The binder covers a stretch of beta sheet and its bordering loops on a Mut/nudix family protein, a surface that mixes histidines, small hydrophobic side chains and charged groups. Every structure and binding outcome here comes from prediction, and none has been measured.

Target sequence: METTRHFVATVYVVSDGSVALHEHSKLDMWLPAGGHIDRDELPHEAALRETREELGLDVDLIAPQQDIESETVQSMPQPQHFLLEDINVNAEGDVGHQHIDFIFYGRTDSRDITPGPGEQPADDWEWFSADELQARSEELPADVVEVGQRAIESVREA

Starting binder, a helical miniprotein of 63 residues: SELKERLIKMIRMHGYFGEIKKEAEEKVVEALENDDYEEALRVIKENLPEQADFLEEMIKEIQ

Co-folded model of the target and the binder:
Amino acid sequence: METTRHFVATVYVVSDGSVALHEHSKLDMWLPAGGHIDRDELPHEAALRETREELGLDVDLIAPQQDIESETVQSMPQPQHFLLEDINVNAEGDVGHQHIDFIFYGRTDSRDITPGPGEQPADDWEWFSADELQARSEELPADVVEVGQRAIESVREA
Amino acid sequence: SELKERLIKMIRMHGYFGEIKKEAEEKVVEALENDDYEEALRVIKENLPEQADFLEEMIKEIQ
Repeated sequence: METTRHFVATVYVVSDGSVALHEHSKLDMWLPAGGHIDRDELPHEAALRETREELGLDVDLIAPQQDIESETVQSMPQPQHFLLEDINVNAEGDVGHQHIDFIFYGRTDSRDITPGPGEQPADDWEWFSADELQARSEELPADVVEVGQRAIESVREA
Repeated sequence: SELKERLIKMIRMHGYFGEIKKEAEEKVVEALENDDYEEALRVIKENLPEQADFLEEMIKEIQ
């Protein structure tokens, strides 16, 4: 049976030493901002769009950029992580759908979350310090804890 | 029932990432919760055609 794959963009948004995660009540898990990359959309554009839609925040991506240029080629902001995630898995462990995830770190000066229409409410979001990520690690996905801590550190040092 | 719960979470994940419209997501979940697997599969085939064969196999395992 064929395994299908879609591209998604994820943003770990950091403000004043904490990263924004929301508890999705229907999924019973904590997640950063993110979503599907639209057909004609670039990964970093999707990252910024999802952050604006879900958080109502303007974010500066901490994204290294290559200097490869030509008449027909531009470098784009590079994600900090590039992960493959299993989305549909059956009881036998067969994988039916995966996400190819472009993960960016973002910096903002505001913690005032104002989700757009149809998005999860602001009350579902929390700001986690590095210590809080570690202290609550058993209720968070392991990759979210690790990446969240790296995002906090990276933004502090930038 | 554990398989049904797993299937529901997978449909919710598709909705969360925008791979299926929220109205269709809710229809699938409601149908699954009501054991209406014919309706669930109908909506899945219309809205997640690329994943429909895989999800149909899971539905058969629940039944």

Each step mutates the current lead, the best design so far, and its mutations carry forward only if the variant takes the lead.

## Step 1: E26->D and F54->K

Binder E26 forms a salt bridge with target K26, while F54, on helix 4, nestles against target M1 and the hairpin running from N88 to G96. Relative to the current lead, these mutations are predicted to make a far poorer binder. No reliable bound arrangement emerges. Trading a well-packed ring for a charge is a plausible cause, though the shorter acid may contribute.

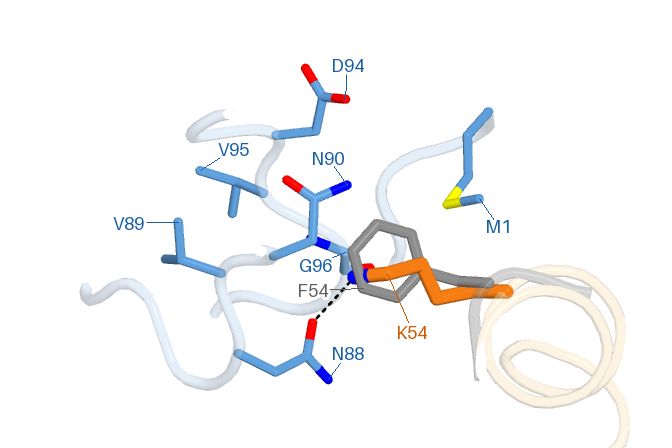
Binder F54->K beside target M1, N88 and V95, with the old side chain gray, the new one orange and target residues blue. Each close-up shows one of several predicted models, with close polar atoms joined by dashes; a bond that most other predictions lack is treated as absent in the text.

## Step 2: K9->R and E19->L

Binder K9 only grazes target L27, whereas E19, in a loop, hydrogen-bonds to target H6, H97 and H99. The prediction: a much worse binder. The complex cannot be modelled with confidence. Leucine has no way to make those hydrogen bonds, but its effect is not separated from the arginine's.

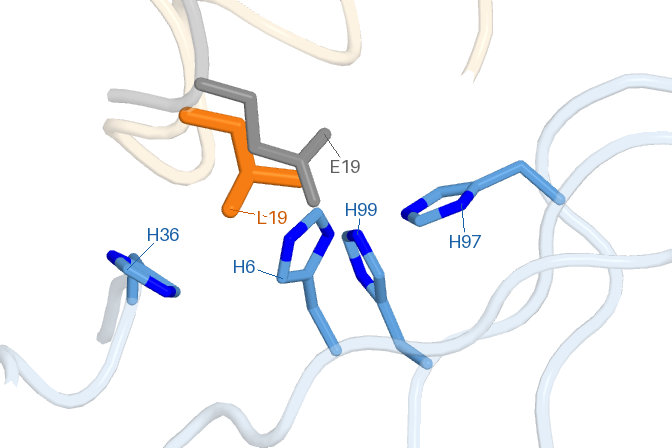
Binder E19->L among target H6, H36, H97 and H99.

## Step 3: R12->Y and F17->Y

On binder helix 1, R12 lies against target K26 and L27, putting like charges close together. Binder F17 rests on target V8, G35 and H99, with a backbone hydrogen bond to H36. One would expect this variant to bind more tightly, and it becomes the current lead.

Both tyrosines keep the old packing, although binder E26 loses its salt bridge. Relief of repulsion at position 12 may help, as may the added hydroxyl at 17.

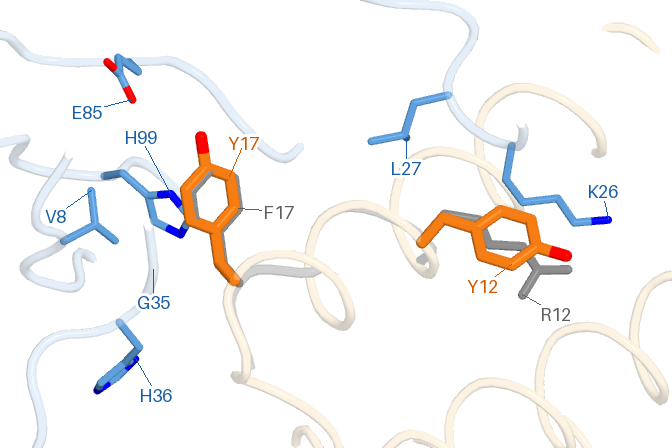
Binder R12->Y and F17->Y with target K26, L27, V8 and H99.

## Step 4: Y16->R and L55->V

Binder Y16 sits against target H22, H24 and L31, hydrogen-bonding to H22 and the P32 backbone. Binder L55 brushes target N88. Compared with the current lead, the pair gives an equivalent binder in the prediction and is not kept. The arginine bonds to the target backbone at P32 and G34 and forms a salt bridge with target E54, perhaps offsetting the lost ring.

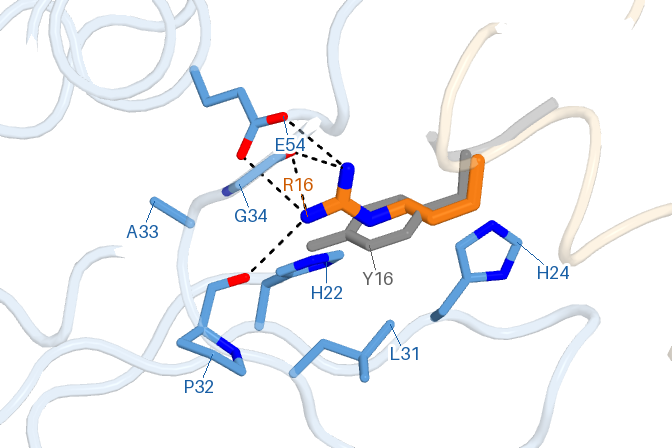
Binder Y16->R near target H22, P32, G34 and E54.

## Step 5: F54->Y and L55->K

Binder F54 lies against the target hairpin, and L55 scarcely reaches target N88. The computed result: a far worse binder. No convincing placement is found. Both mutations add polarity, which may be costly to bury here.

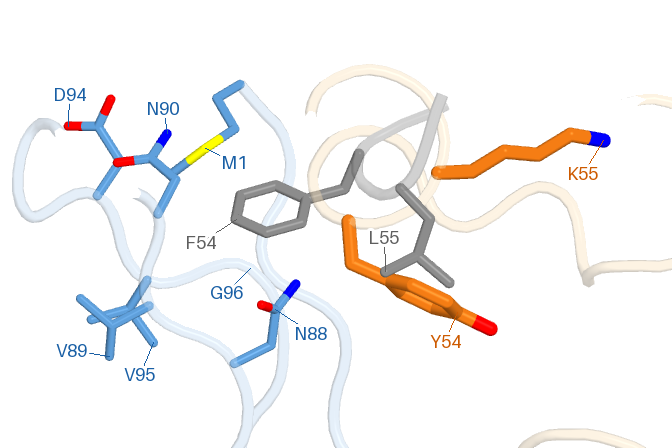
Binder F54->Y and L55->K beside target M1, N88 and V95.

## Step 6: R6->T and Y12->E

In the current lead, R6 hydrogen-bonds to the backbone of target N90, and Y12 leans on target K26 and L27. This variant would be expected to bind far more weakly. The threonine makes no lasting contact, and the glutamate touches only target K26. An opposite charge near that lysine seems insufficient to repay the combined losses.

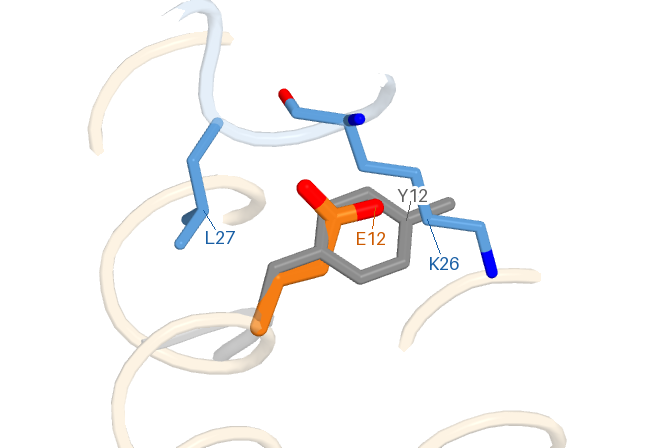
Binder Y12->E next to target K26 and L27.

## Step 7: F54->L and M58->F

Binder F54 covers the target hairpin, with M58 touching target N90 a helical turn later. Relative to the current lead, the mutations make a much poorer binder as modelled. The binder has no dependable position on the target, suggesting that hydrophobicity alone is not enough and shape matters too.

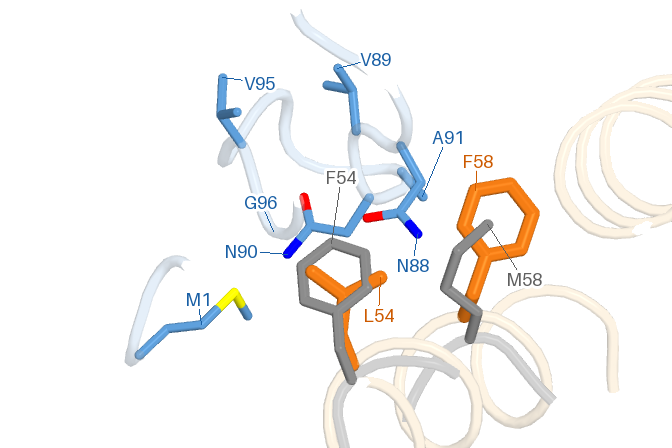
Binder F54->L and M58->F with target N88, N90 and V95.

## Step 8: Y16->A, E50->Y and E61->N

Binder Y16 contacts target H22, H24, L31 and P32. Binder E50 hydrogen-bonds to target H6, and E61 sits near the like-charged target E92. The prediction: essentially no change in binding, so the lead stands.

The alanine hardly reaches the target, the new tyrosine lies on target T4 and H6, and the asparagine has no stable contact. Either the ring at 16 is dispensable or the other mutations compensate.

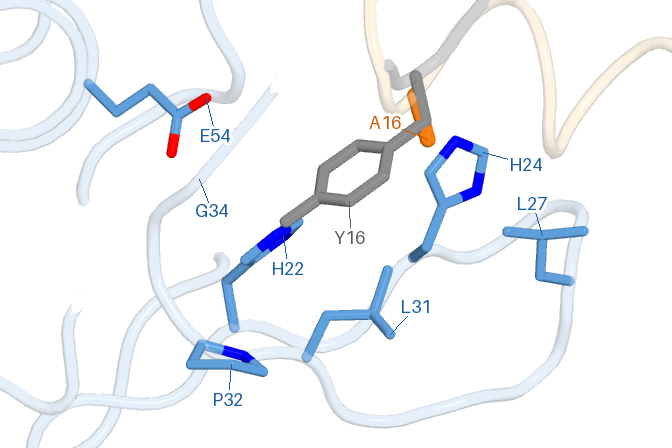
Binder Y16->A near target H22, H24 and L31.

## Step 9: M13->S, F54->I and L55->F

Binder M13 spans target L27 and I87, F54 presses on the target hairpin, and L55 skims target N88. One would expect much weaker binding than with the current lead. No trustworthy complex results. Two hydrophobic contacts are altered at once, and either change, or the added bulk at 55, could be responsible.

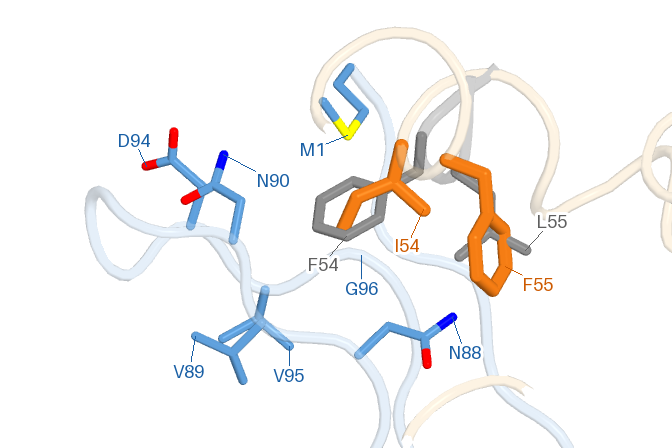
Binder F54->I and L55->F beside target M1, N88 and V89.

## Step 10: Y17->F and E57->V

Binder Y17 rests on target V8, G35 and H99, and E57 touches target M1. Against the current lead, these mutations are predicted to make a poorer binder. Both replacements keep the same partners, so the contacts do not explain the decline.

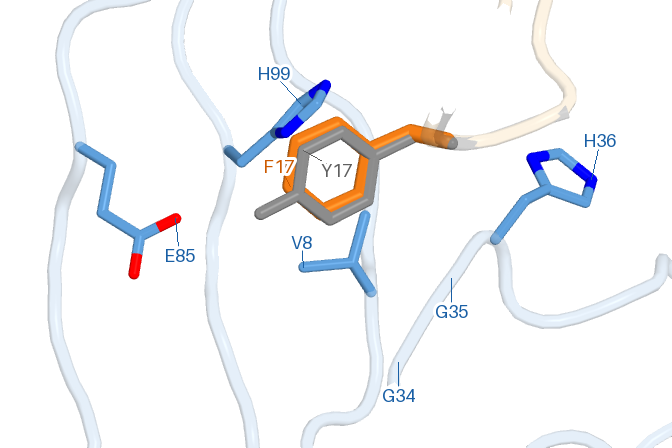
Binder Y17->F with target V8, G35, E85 and H99.

## Step 11: E19->K, E50->D and E57->Y

Binder E19 hydrogen-bonds to target H6, H97 and H99, E50 bonds to target H6, and E57 meets target M1. The modelled outcome: about the same binding, and no new lead.

The lysine lies against target H6 and H36 without the old hydrogen bonds, while the other replacements keep their partners. Those bonds appear dispensable here, so their loss is an incomplete explanation for step 2.

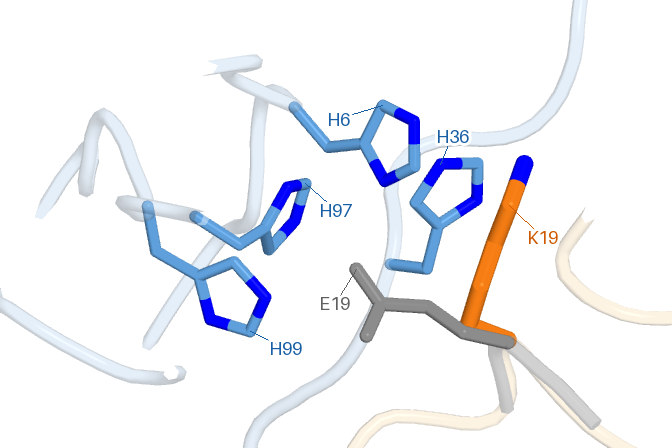
Binder E19->K among target H6, H36, H97 and H99.

## Step 12: Y17->F, E50->A and Q51->E

Binder Y17 sits on target V8, G35 and H99. Binder E50 hydrogen-bonds to target H6, and Q51 to target T4 and H97. One would expect this variant to bind more weakly than the current lead.

The phenylalanine keeps its contacts, but positions 50 and 51 lose their bonds to target H6 and H97. Both variants with Y17->F decline, hinting that the hydroxyl helps, though neither isolates it.

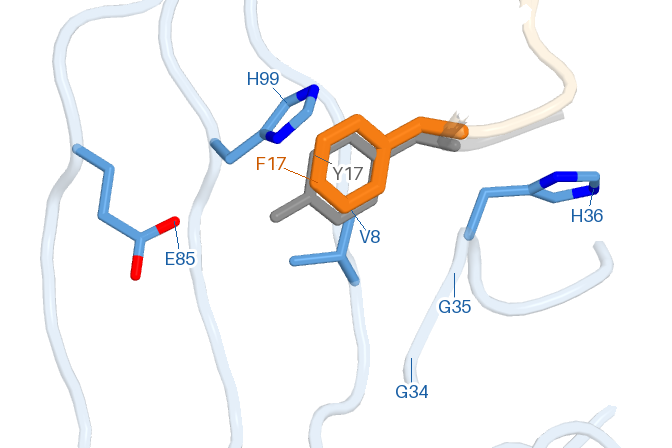
Binder Y17->F beside target V8, H36 and H99.

## Step 13: M10->F and H14->S

Binder M10 lies on target N88 and V89, while H14 hydrogen-bonds to target N88 and touches H97. Relative to the current lead, the pair yields a predicted equivalent and is left behind. The serine loses contact, but the phenylalanine reaches target I87, N88 and H97, possibly covering for the missing histidine.

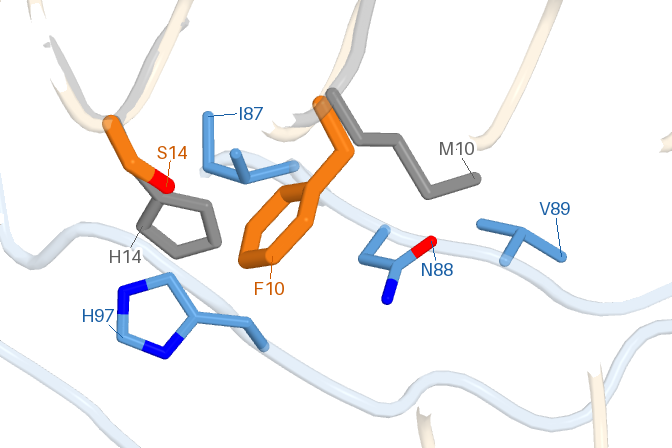
Binder M10->F and H14->S with target I87, N88, V89 and H97.

## Step 14: M10->N and Y17->R

Binder M10 touches target N88 and V89, and Y17 occupies the patch formed by target V8, G35 and H99. The prediction: a better binder, which becomes the current lead.

The asparagine hydrogen-bonds to the backbone of target V89. The arginine keeps the backbone link to target H36 and adds hydrogen bonds to target T10 and the P32 and G34 backbone, while binder Y16 lets go of target H22 and H24. The gain may come from satisfying polar groups at either site.

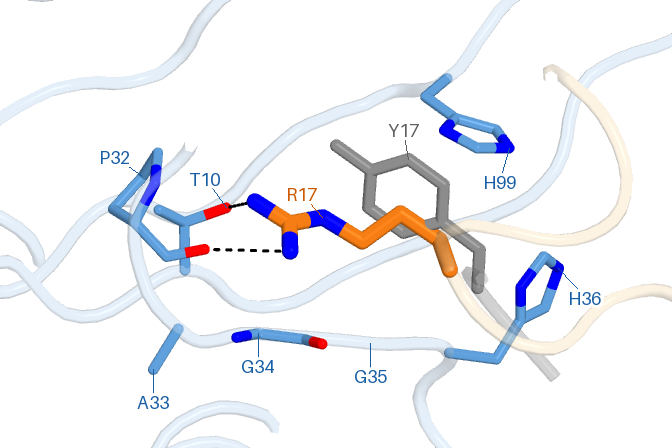
Binder Y17->R with target T10, P32, G34 and H36.

## Step 15: Y12->W and F54->L

Binder Y12 now contacts target H24, K26 and L27, and F54 remains against target M1 and the hairpin. Far weaker binding would be expected of this variant. No credible bound structure appears. Suspicion falls on the leucine, shared with step 7, though the bulky tryptophan may also fit poorly.

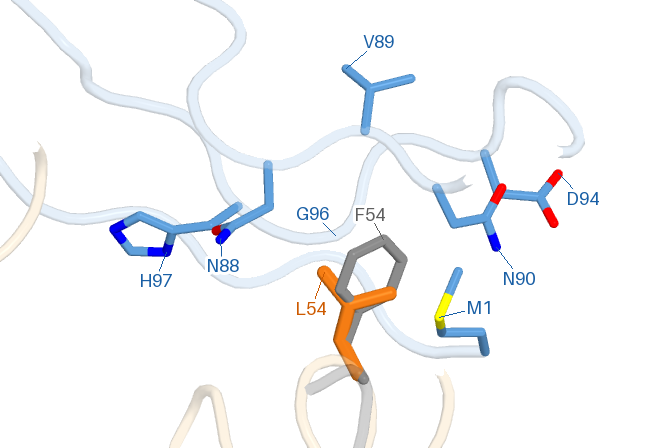
Binder F54->L beside target M1, N88, N90 and G96.

## Step 16: E19->K and F54->W

Binder E19 now hydrogen-bonds to target H6, H36, H97 and H99, while F54 sits on the target hairpin. Compared with the current lead, the mutations are computed to make a far poorer binder.

The tryptophan still reaches the hairpin but misses target D94, the lysine touches only target H36, and binder R17 loses its backbone bonds to that histidine. Since E19->K is tolerated in step 11, the larger ring may be shifting the binder, although lysine could be less welcome now that R17 is nearby.

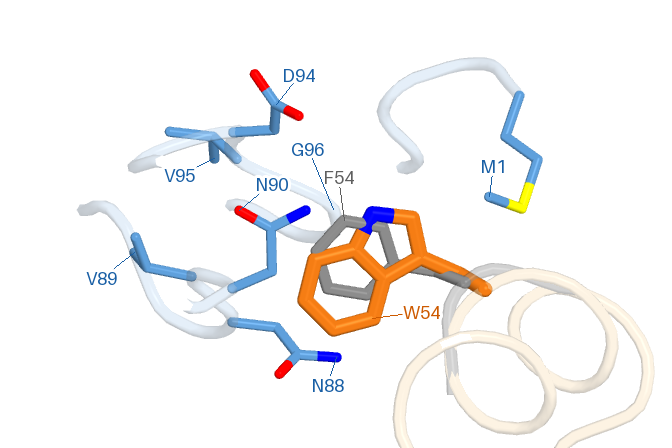
Binder F54->W with target M1, N88, D94 and V95.

## Step 17: R6->K, R17->Y and E19->D

Binder R6 rests on target N90 and A91, R17 bonds to target T10 and nearby backbone, and E19 engages the target histidines. One would expect this variant to bind much more weakly.

The lysine retains target N90. The tyrosine hydrogen-bonds to target E85 but lacks the backbone link to H36, and the aspartate bonds only to target H36. Giving up the arginine while shortening the acid probably disrupts this polar network.

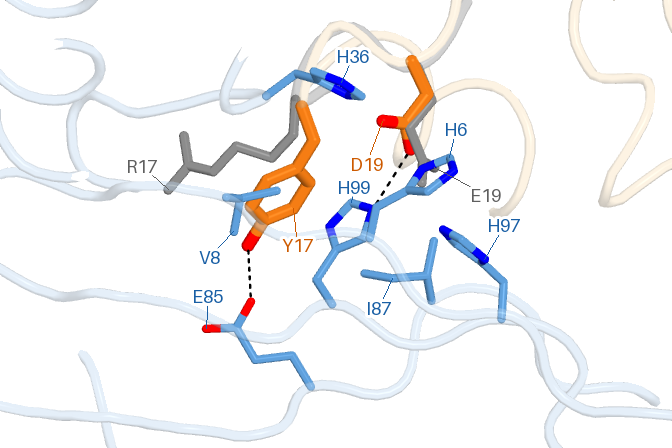
Binder R17->Y and E19->D near target H6, H36, E85 and H99.

## Step 18: R6->N, N10->Q and V28->I

Binder R6 touches target N90 and A91, and N10 meets target N88 and bonds to the V89 backbone. Binder V28, on helix 2, has no persistent target contact. Relative to the current lead, the mutations make a better binder by prediction, and all are kept.

The longer glutamine preserves the backbone bond, adds a hydrogen bond to target N88 and reaches I87. Binder N6 only grazes target V89, I28 stays off the interface, and R17 releases the target P32 and G34 backbone. The glutamine is a likely contributor, but is not tested alone.

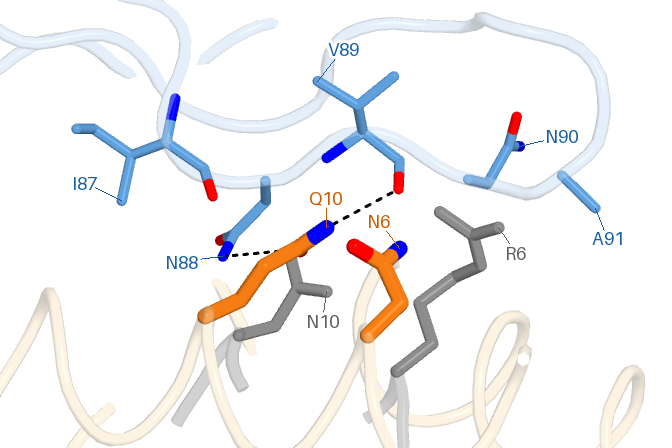
Binder N10->Q and R6->N with target I87, N88, V89 and N90.

## What the target wants

The design from step 18 is the best overall, with a confidently modelled interface and far better predicted binding than the start. It carries R6->N, M10->Q, R12->Y, F17->R and V28->I.

Final sequence: SELKENLIKQIYMHGYRGEIKKEAEEKIVEALENDDYEEALRVIKENLPEQADFLEEMIKEIQ

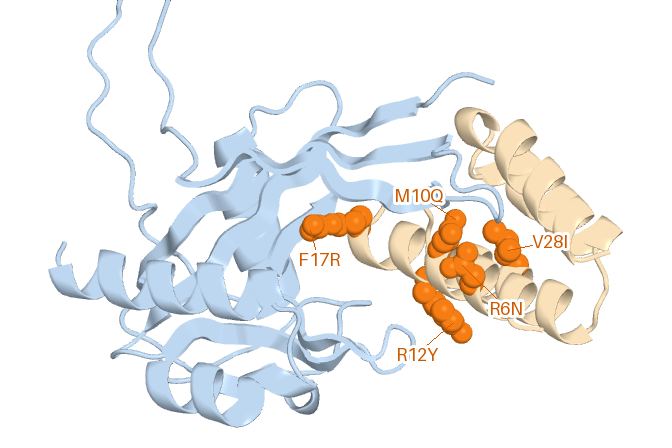
The final complex, with the target pale blue, the binder pale orange and side chains that differ from the start as orange spheres.

On binder helix 1, the predictions favor long polar side chains at positions 10 and 17. Glutamine at 10 bonds to target N88 and V89. Arginine at 17 ends up bonding to target T10 and H36 and forming salt bridges with target E85 and D101. Tyrosine at 12 covers target K26 and L27 without charge repulsion, and methionine at 13 bridges target L27 and I87. Glutamate at 19 suits the target histidines, although lysine is tolerated in one combination. Binder positions 14 and 16 appear more forgiving, at least alongside other mutations.

On helix 4, the predictions favor phenylalanine at 54, against target M1 and the hairpin. Every variant replacing it, whether with a charged, aliphatic or larger aromatic residue, fares far worse, though each carries other mutations too. With the same caveat, they argue against glutamate or tryptophan at 12, phenylalanine at 17, and leucine or aspartate at 19.